Q: The target is elongation factor 1-beta from a Candidatus Aenigmatarchaeota archaeon, or possibly one domain of it: MGQATVIVTYKITPEGLEVDIEKLKKALQKFKPQKLEIEPIAFGLNAIKMVKVLPEIEGEADKLAAEIEKLPGVQTVDIIEMTRGL

The starting binder is a nanobody: QVQLVESGGGSVQAGGSLRLSCAASGNIENILAIGWFRQAPGKEREGVAALFIRSGSTYYADSVKGRFTVSLDNAKNTVYLQMNSLKPEDTALYYCAAIVRFPGGYYISLGPIIYWGQGTQVTVSA

Modelled complex:
Amino acid sequence: MGQATVIVTYKITPEGLEVDIEKLKKALQKFKPQKLEIEPIAFGLNAIKMVKVLPEIEGEADKLAAEIEKLPGVQTVDIIEMTRGL
Amino acid sequence: QVQLVESGGGSVQAGGSLRLSCAASGNIENILAIGWFRQAPGKEREGVAALFIRSGSTYYADSVKGRFTVSLDNAKNTVYLQMNSLKPEDTALYYCAAIVRFPGGYYISLGPIIYWGQGTQVTVSA
Repeated sequence: MGQATVIVTYKITPEGLEVDIEKLKKALQKFKPQKLEIEPIAFGLNAIKMVKVLPEIEGEADKLAAEIEKLPGVQTVDIIEMTRGL
Repeated sequence: QVQLVESGGGSVQAGGSLRLSCAASGNIENILAIGWFRQAPGKEREGVAALFIRSGSTYYADSVKGRFTVSLDNAKNTVYLQMNSLKPEDTALYYCAAIVRFPGGYYISLGPIIYWGQGTQVTVSA
């Protein structure tokens, strides 16, 4: 039996309109996500929806959220969905 | 949870000025951006102006740039929209709106959502 996994969806909100959303999206590639999608919020602000498969280990999803928060221009990182992987 | 209360709407002749206020209360520490939308009859709701709290940057729709100014009074937790050089096409129901972050980290959230005020009417006559 392989390692149990979870599929985690993050919503990454930039600090404001001055943040280059395409540059932030490119920076997120270092985490090797399964999907990155730009999603409008309001007032011209866009968030990035990031899907990442992680080991089903306590704290792993929160550790990645903390690493994403360290990226320049990130205001918040929210876990909006978590489902067990196959 | 955030509550938004607008005031300051009214009627004015073209070229006049109005100042809208939006008092925020509740879990205001979770507000990422606060500002104004408007909706004229038969039209879609549009973003007008906003302030992004952490960065201090501002958004203005092209149709209001140079005429409208958004500002914040932190002591009163109140955002203002100063509307100058008003035109009949500025006639609309104006809504205060806030982008509010759900608490994250340890549990599933919906991510940032928009809370809305009740709206205040601005009418600009020719």

How does it sit?

A: Every structure and outcome here comes from a computer prediction, not a measurement. With residues numbered sequentially along each chain, the binder's Phe37, Ala50, Phe52, Tyr59 and Ile99 cover the target's Leu17 and its stretch from Ile41 to Leu45. CDR3 runs along the target strand from Thr76 to Met82, where the binder's Arg101 forms a salt bridge with Asp78.

Q: That design is the initial template, the one to beat. What about L32E?

A: Leu32, in CDR1, grazes the target's Thr13 and Gln75. The replacement is predicted to diminish binding sharply. No reliable pose emerges; a charge may be costly in this partly sheltered spot.

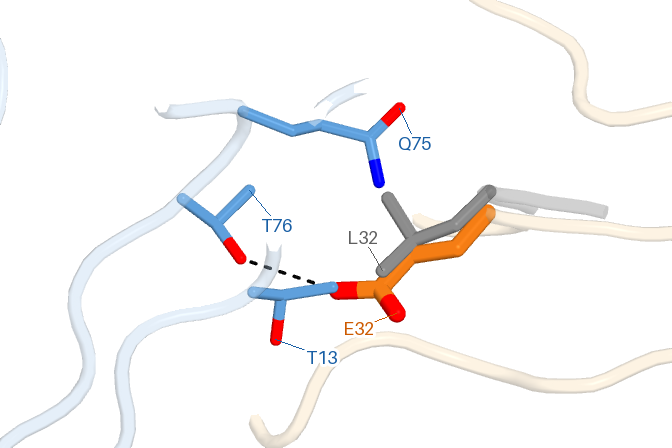
L32E near the target's Thr13, Gln75 and Thr76, with the old side chain gray, the new one orange and target residues blue. In every panel, a dashed line is a polar contact in that particular model; only those that persist from model to model count as bonds in the text.

Q: What does Y107N do?

A: Tyr107, in CDR3, brushes the target's Ile79. The variant is inferior by the score. Asparagine skims the target's Ile80, and although the binder's Phe102 and Tyr106 gain contacts, Ser109 loses its backbone hydrogen bond to the target's Ile79. The loop probably shifts out of alignment with the strand.

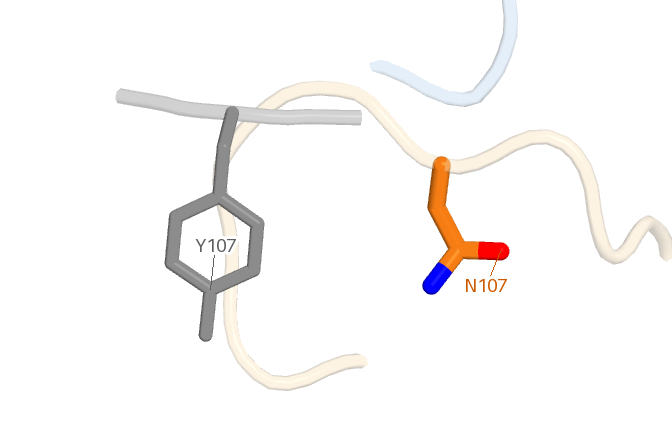
Y107N, with the old binder laid onto the new pose and no target residue close enough to draw.

Q: And Y59H?

A: Tyr59, in CDR2, rests against the target's Leu17 and Phe43. This design is expected to be a much weaker binder. Its placement is uncertain, and the smaller, more polar ring likely covers those hydrophobic residues poorly.

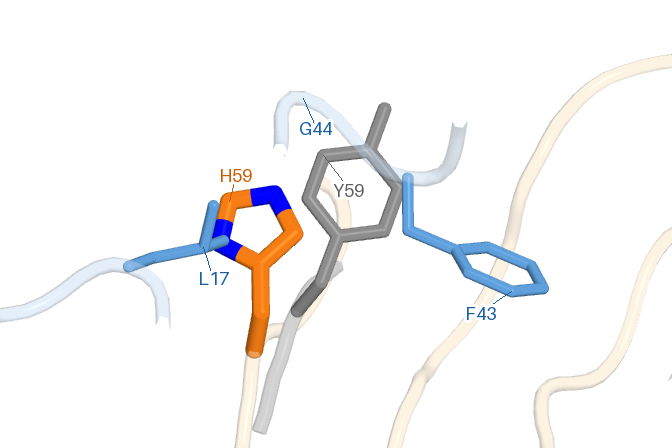
Y59H beside the target's Leu17, Phe43 and Gly44.

Q: How does L32F fare?

A: Leu32 lies just within reach of the target's Thr13 and Gln75. Phenylalanine is far inferior by the score. No dependable pose forms, which suggests that a rigid ring is too bulky here despite being hydrophobic.

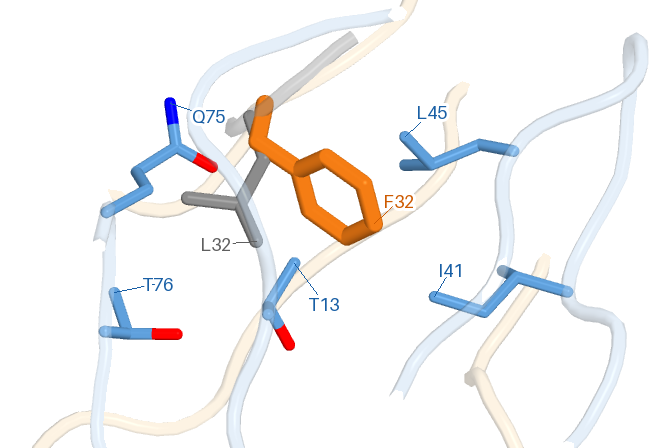
L32F among the target's Thr13, Ile41, Leu45, Gln75 and Thr76.

Q: What about Y107R+S109V?

A: Tyr107 grazes the target's Ile79, and Ser109 bonds with it backbone to backbone. The pair is predicted to diminish binding. Arginine only brushes the target's Ile79 and Met82, while valine skims Ile80 without the backbone bond. That loss may matter, though neither replacement can be blamed alone.

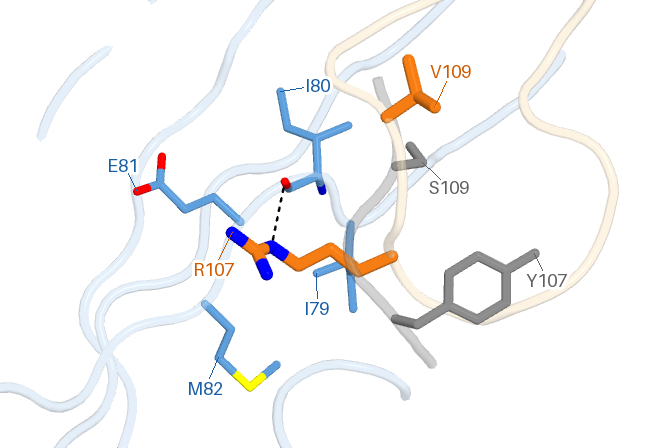
Y107R+S109V near the target's Ile79, Ile80, Glu81 and Met82, with the old binder laid onto the new pose.

Q: And L32Y+T58P?

A: Leu32 lightly meets the target's Thr13 and Gln75, as Thr58 does its Leu17. The result is expected to be a far weaker binder, with no trustworthy pose. Tyrosine may crowd the site as phenylalanine seems to, and proline could distort the strand leaving CDR2; the round cannot separate them.

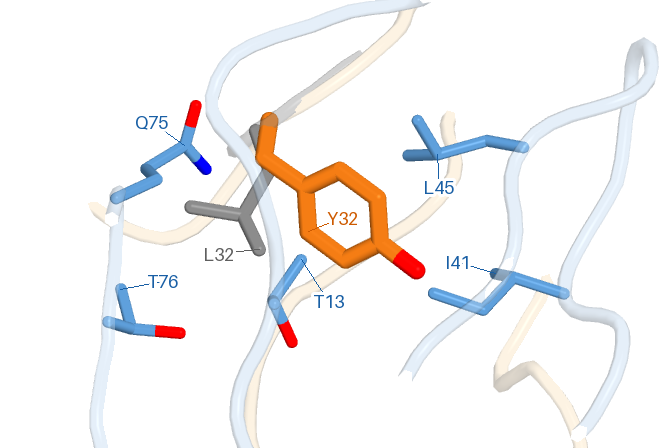
L32Y among the target's Thr13, Ile41, Leu45, Gln75 and Thr76.

Q: What happens with L32I?

A: Leu32 again starts with slight contact to the target's Thr13 and Gln75. This design is superior by the score and becomes the template. Isoleucine settles against Gln75 and the binder's Tyr59 reaches the target's Gly44, although Arg101 loses its salt bridge. Given the other rounds here, the site seems to suit a compact aliphatic side chain, with earlier branching improving the fit.

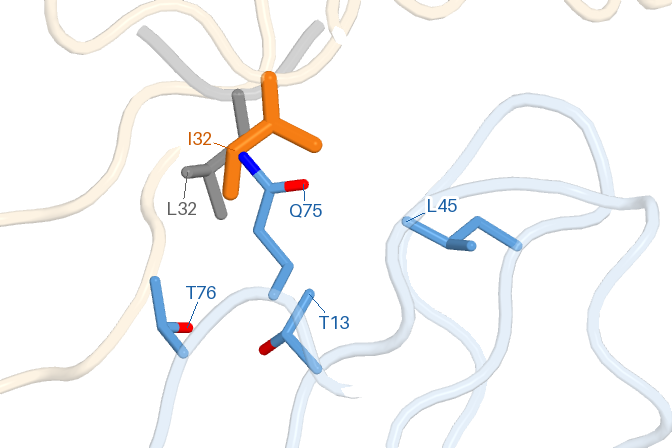
L32I beside the target's Thr13, Leu45, Gln75 and Thr76.

Q: How about A50M?

A: Ala50, in CDR2, lies against the target's Phe43. Methionine is predicted to diminish binding greatly. The complex has no convincing pose, probably because the longer side chain fills space that the target's ring needs.

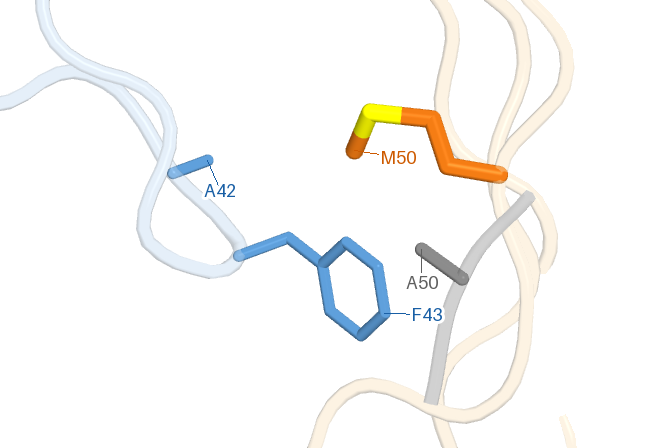
A50M next to the target's Ala42 and Phe43.

Q: What does I99Y do?

A: Ile99, in CDR3, contacts the target's Ile41, Ala42 and Phe43. By the score, the variant is far inferior. It cannot be placed reliably; a large ring with a hydroxyl is presumably hard to fit into this snug hydrophobic patch.

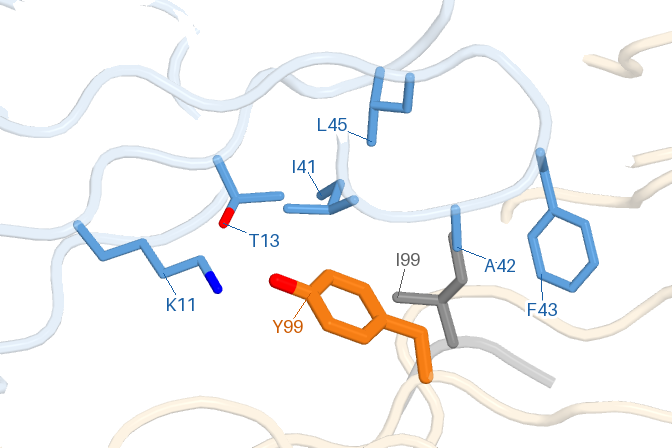
I99Y near the target's Lys11, Thr13, Ile41, Ala42, Phe43 and Leu45.

Q: And Y107R+S109T?

A: Tyr107 brushes the target's Ile79, while Ser109 hydrogen-bonds to its Asp78 and to the Ile79 backbone. The pair is predicted to boost binding and joins the template. Arginine forms a salt bridge with the target's Asp62, and threonine keeps both of serine's bonds. Threonine has the hydroxyl that valine lacks, which may explain the contrast with Y107R+S109V. But that round used an earlier template, so the credit stays with the pair.

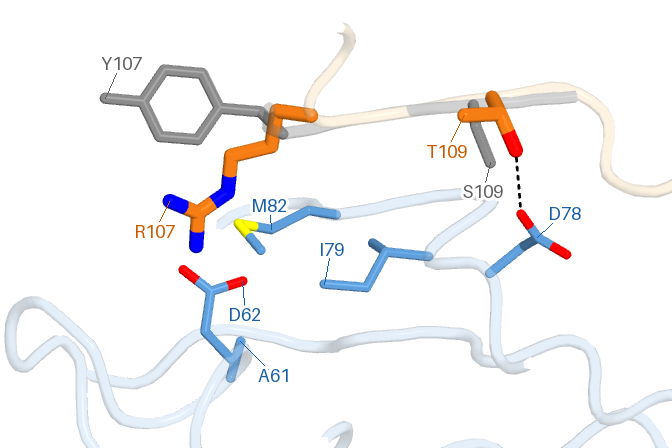
Y107R+S109T beside the target's Ala61, Asp62, Asp78, Ile79 and Met82.

Q: What about P112I?

A: Pro112, in CDR3, sits against the target's Lys11 and Thr13. A much weaker binder is expected. Isoleucine only skims those residues and Ile41. The binder's Arg101 regains its salt bridge to the target's Asp78, but Thr109 loses its bond there, and Tyr59 leaves the target's Gly44. Proline's rigid ring probably helps hold the loop in shape.

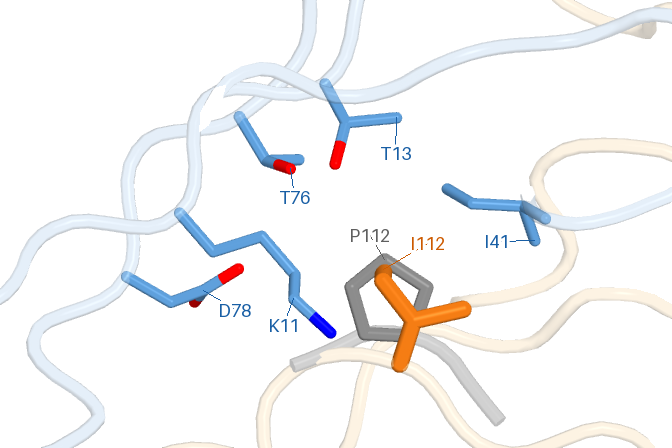
P112I near the target's Lys11, Thr13, Ile41, Thr76 and Asp78.

Q: How does F52V+I114S fare?

A: Phe52, in CDR2, touches the target's Gly16, Leu17, Phe43 and Leu45, while Ile114, in CDR3, grazes its Ile41 and Ala42. Together the replacements are predicted to diminish binding severely, leaving no credible pose. Both remove hydrophobic surface. Losing the well-buried ring seems the larger cost, but it is not tested alone.

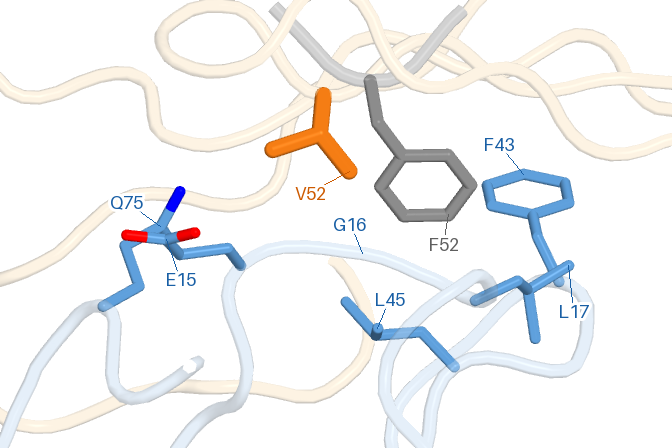
F52V among the target's Glu15, Gly16, Leu17, Phe43, Leu45 and Gln75.

Q: And L110P?

A: Leu110, in CDR3, has only glancing contact with the target's Lys11 and Ile80. The design is expected to be a stronger binder and takes over as the template. Proline makes the same light contacts, so they do not explain the gain. It may stiffen the loop in its bound shape.

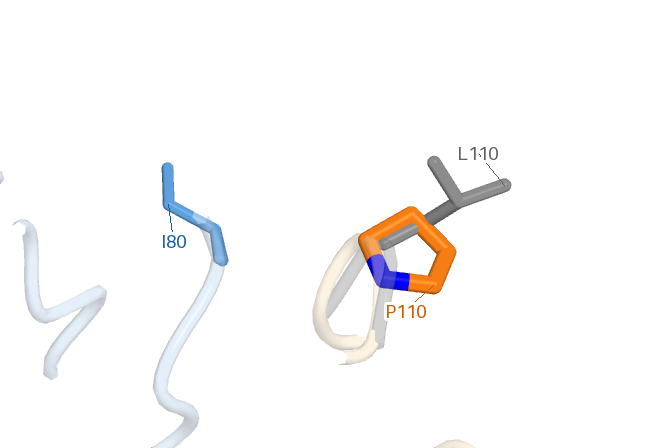
L110P beside the target's Ile80.

Q: What does I108Y do?

A: Ile108, in CDR3, leans on the target's Ile79 and Ile80. Tyrosine is inferior by the score. It makes a backbone hydrogen bond with Ile79, and the binder's Tyr106 reaches the target's Asp62, Ala65 and Ala66. These additions apparently do not repay the lost aliphatic packing.

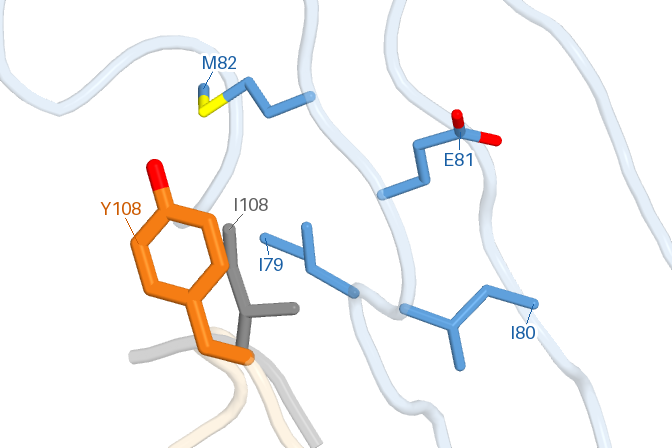
I108Y along the target's Ile79, Ile80, Glu81 and Met82.

Q: What about R54K?

A: Arg54, in CDR2, touches the target's Glu15 and Gln75 and forms a salt bridge with Glu15. The two designs are about level by the score, so the template keeps arginine. Lysine preserves the bridge but not the Gln75 contact, suggesting that the positive charge is the more useful feature.

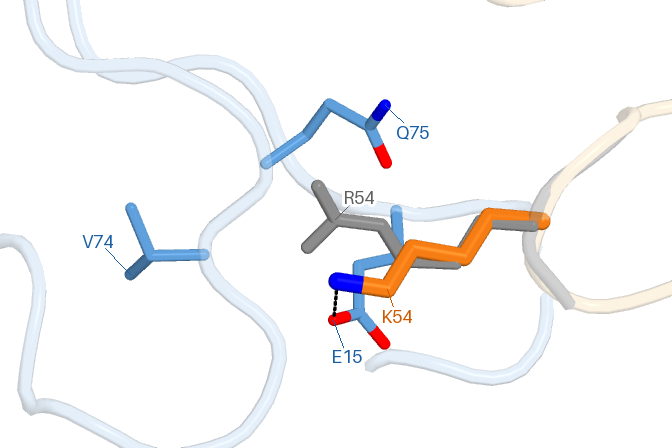
R54K near the target's Glu15, Val74 and Gln75.

Q: And G35E?

A: Gly35, in CDR1, just reaches the target's Phe43. Glutamate is predicted to diminish binding steeply. No reliable pose is found, likely because it pushes both bulk and charge toward the target's ring.

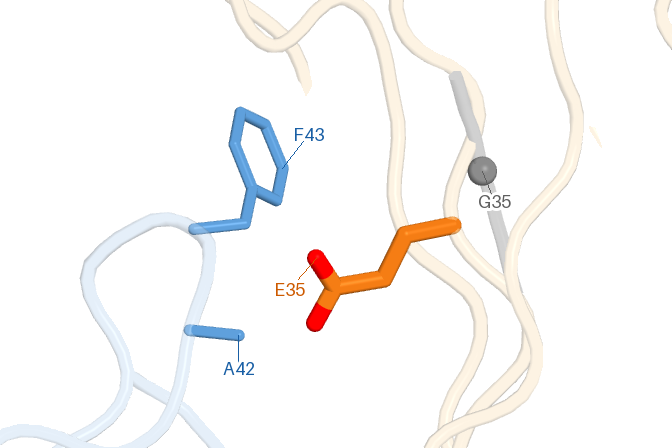
G35E next to the target's Ala42 and Phe43.

Q: How does S55D fare?

A: Ser55, in CDR2, contacts the target's Glu15 and hydrogen-bonds to its Glu18. The replacement is predicted to boost binding and enters the template. Aspartate nestles against the target's Gly16 and Glu18 and bonds to the backbone of Leu17 and Glu18. The binder's Ser57 gives up its Glu18 bond and lies against Leu17. A short carboxylate is well suited to backbone NH groups, which may be why it works in this acidic loop.

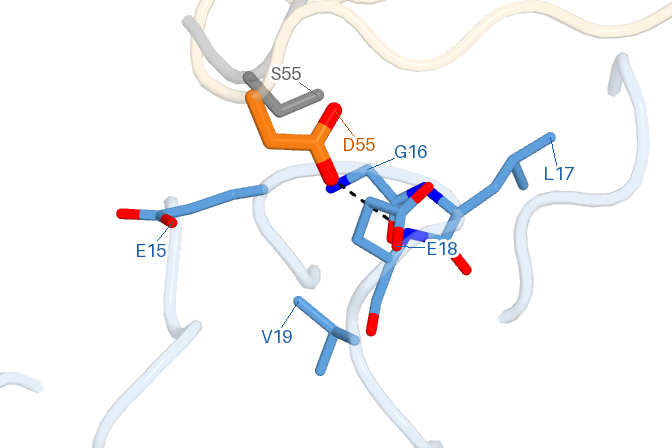
S55D against the target's loop from Glu15 to Val19.

Q: What about S57R+Y59S?

A: Ser57 rests on the target's Leu17 and bonds to its backbone, while Tyr59 covers the target's Phe43 and Gly44. This variant is far inferior by the score. Arginine gains a salt bridge with the target's Glu18, but serine only brushes Leu17 and Phe43, and the binder's Asp55 loses its Gly16 contact and its Glu18 backbone bond. Removing the ring probably hurts, in line with Y59H, though arginine may contribute.

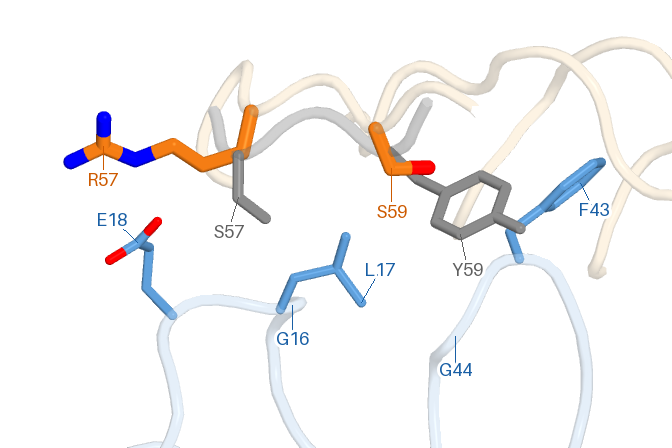
S57R+Y59S near the target's Gly16, Leu17, Glu18, Phe43 and Gly44.

Q: Which design is best overall?

A: The one carrying L32I+S55D+Y107R+S109T+L110P. It has a confidently modelled interface and is expected to be a much stronger binder than the start.

Its sequence is: QVQLVESGGGSVQAGGSLRLSCAASGNIENIIAIGWFRQAPGKEREGVAALFIRDGSTYYADSVKGRFTVSLDNAKNTVYLQMNSLKPEDTALYYCAAIVRFPGGYRITPGPIIYWGQGTQVTVSA

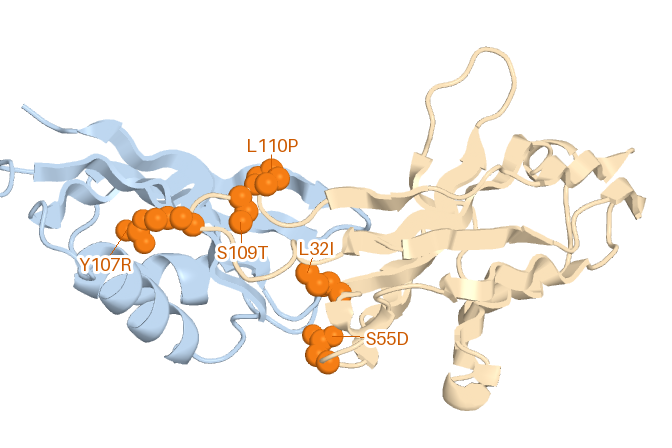
The whole final complex, with the target pale blue, the binder pale orange and side chains that differ from the start as orange spheres.

Q: What does this target want from a binder?

A: The predictions favor a close hydrophobic fit around the target's Phe43. On the binder, that means aromatic Phe37, Phe52 and Tyr59, aliphatic Ile99, and small Gly35 and Ala50 to leave room. Compact Ile32 suits the neighboring Gln75.

At the target's loop from Glu15 to Glu18, they favor a positive charge at binder position 54, with Asp55 and Ser57 bonding to the backbone. In CDR3, they favor Arg107 facing the target's Asp62, Ile108 against its Ile79 and Ile80, Thr109 bonding to Asp78 and the Ile79 backbone, and prolines at 110 and 112.

They disfavor added bulk or charge at binder positions 32, 35, 50 and 99, smaller side chains in place of the central rings, and new peripheral contacts, even salt bridges, that come at the expense of packing or backbone bonds.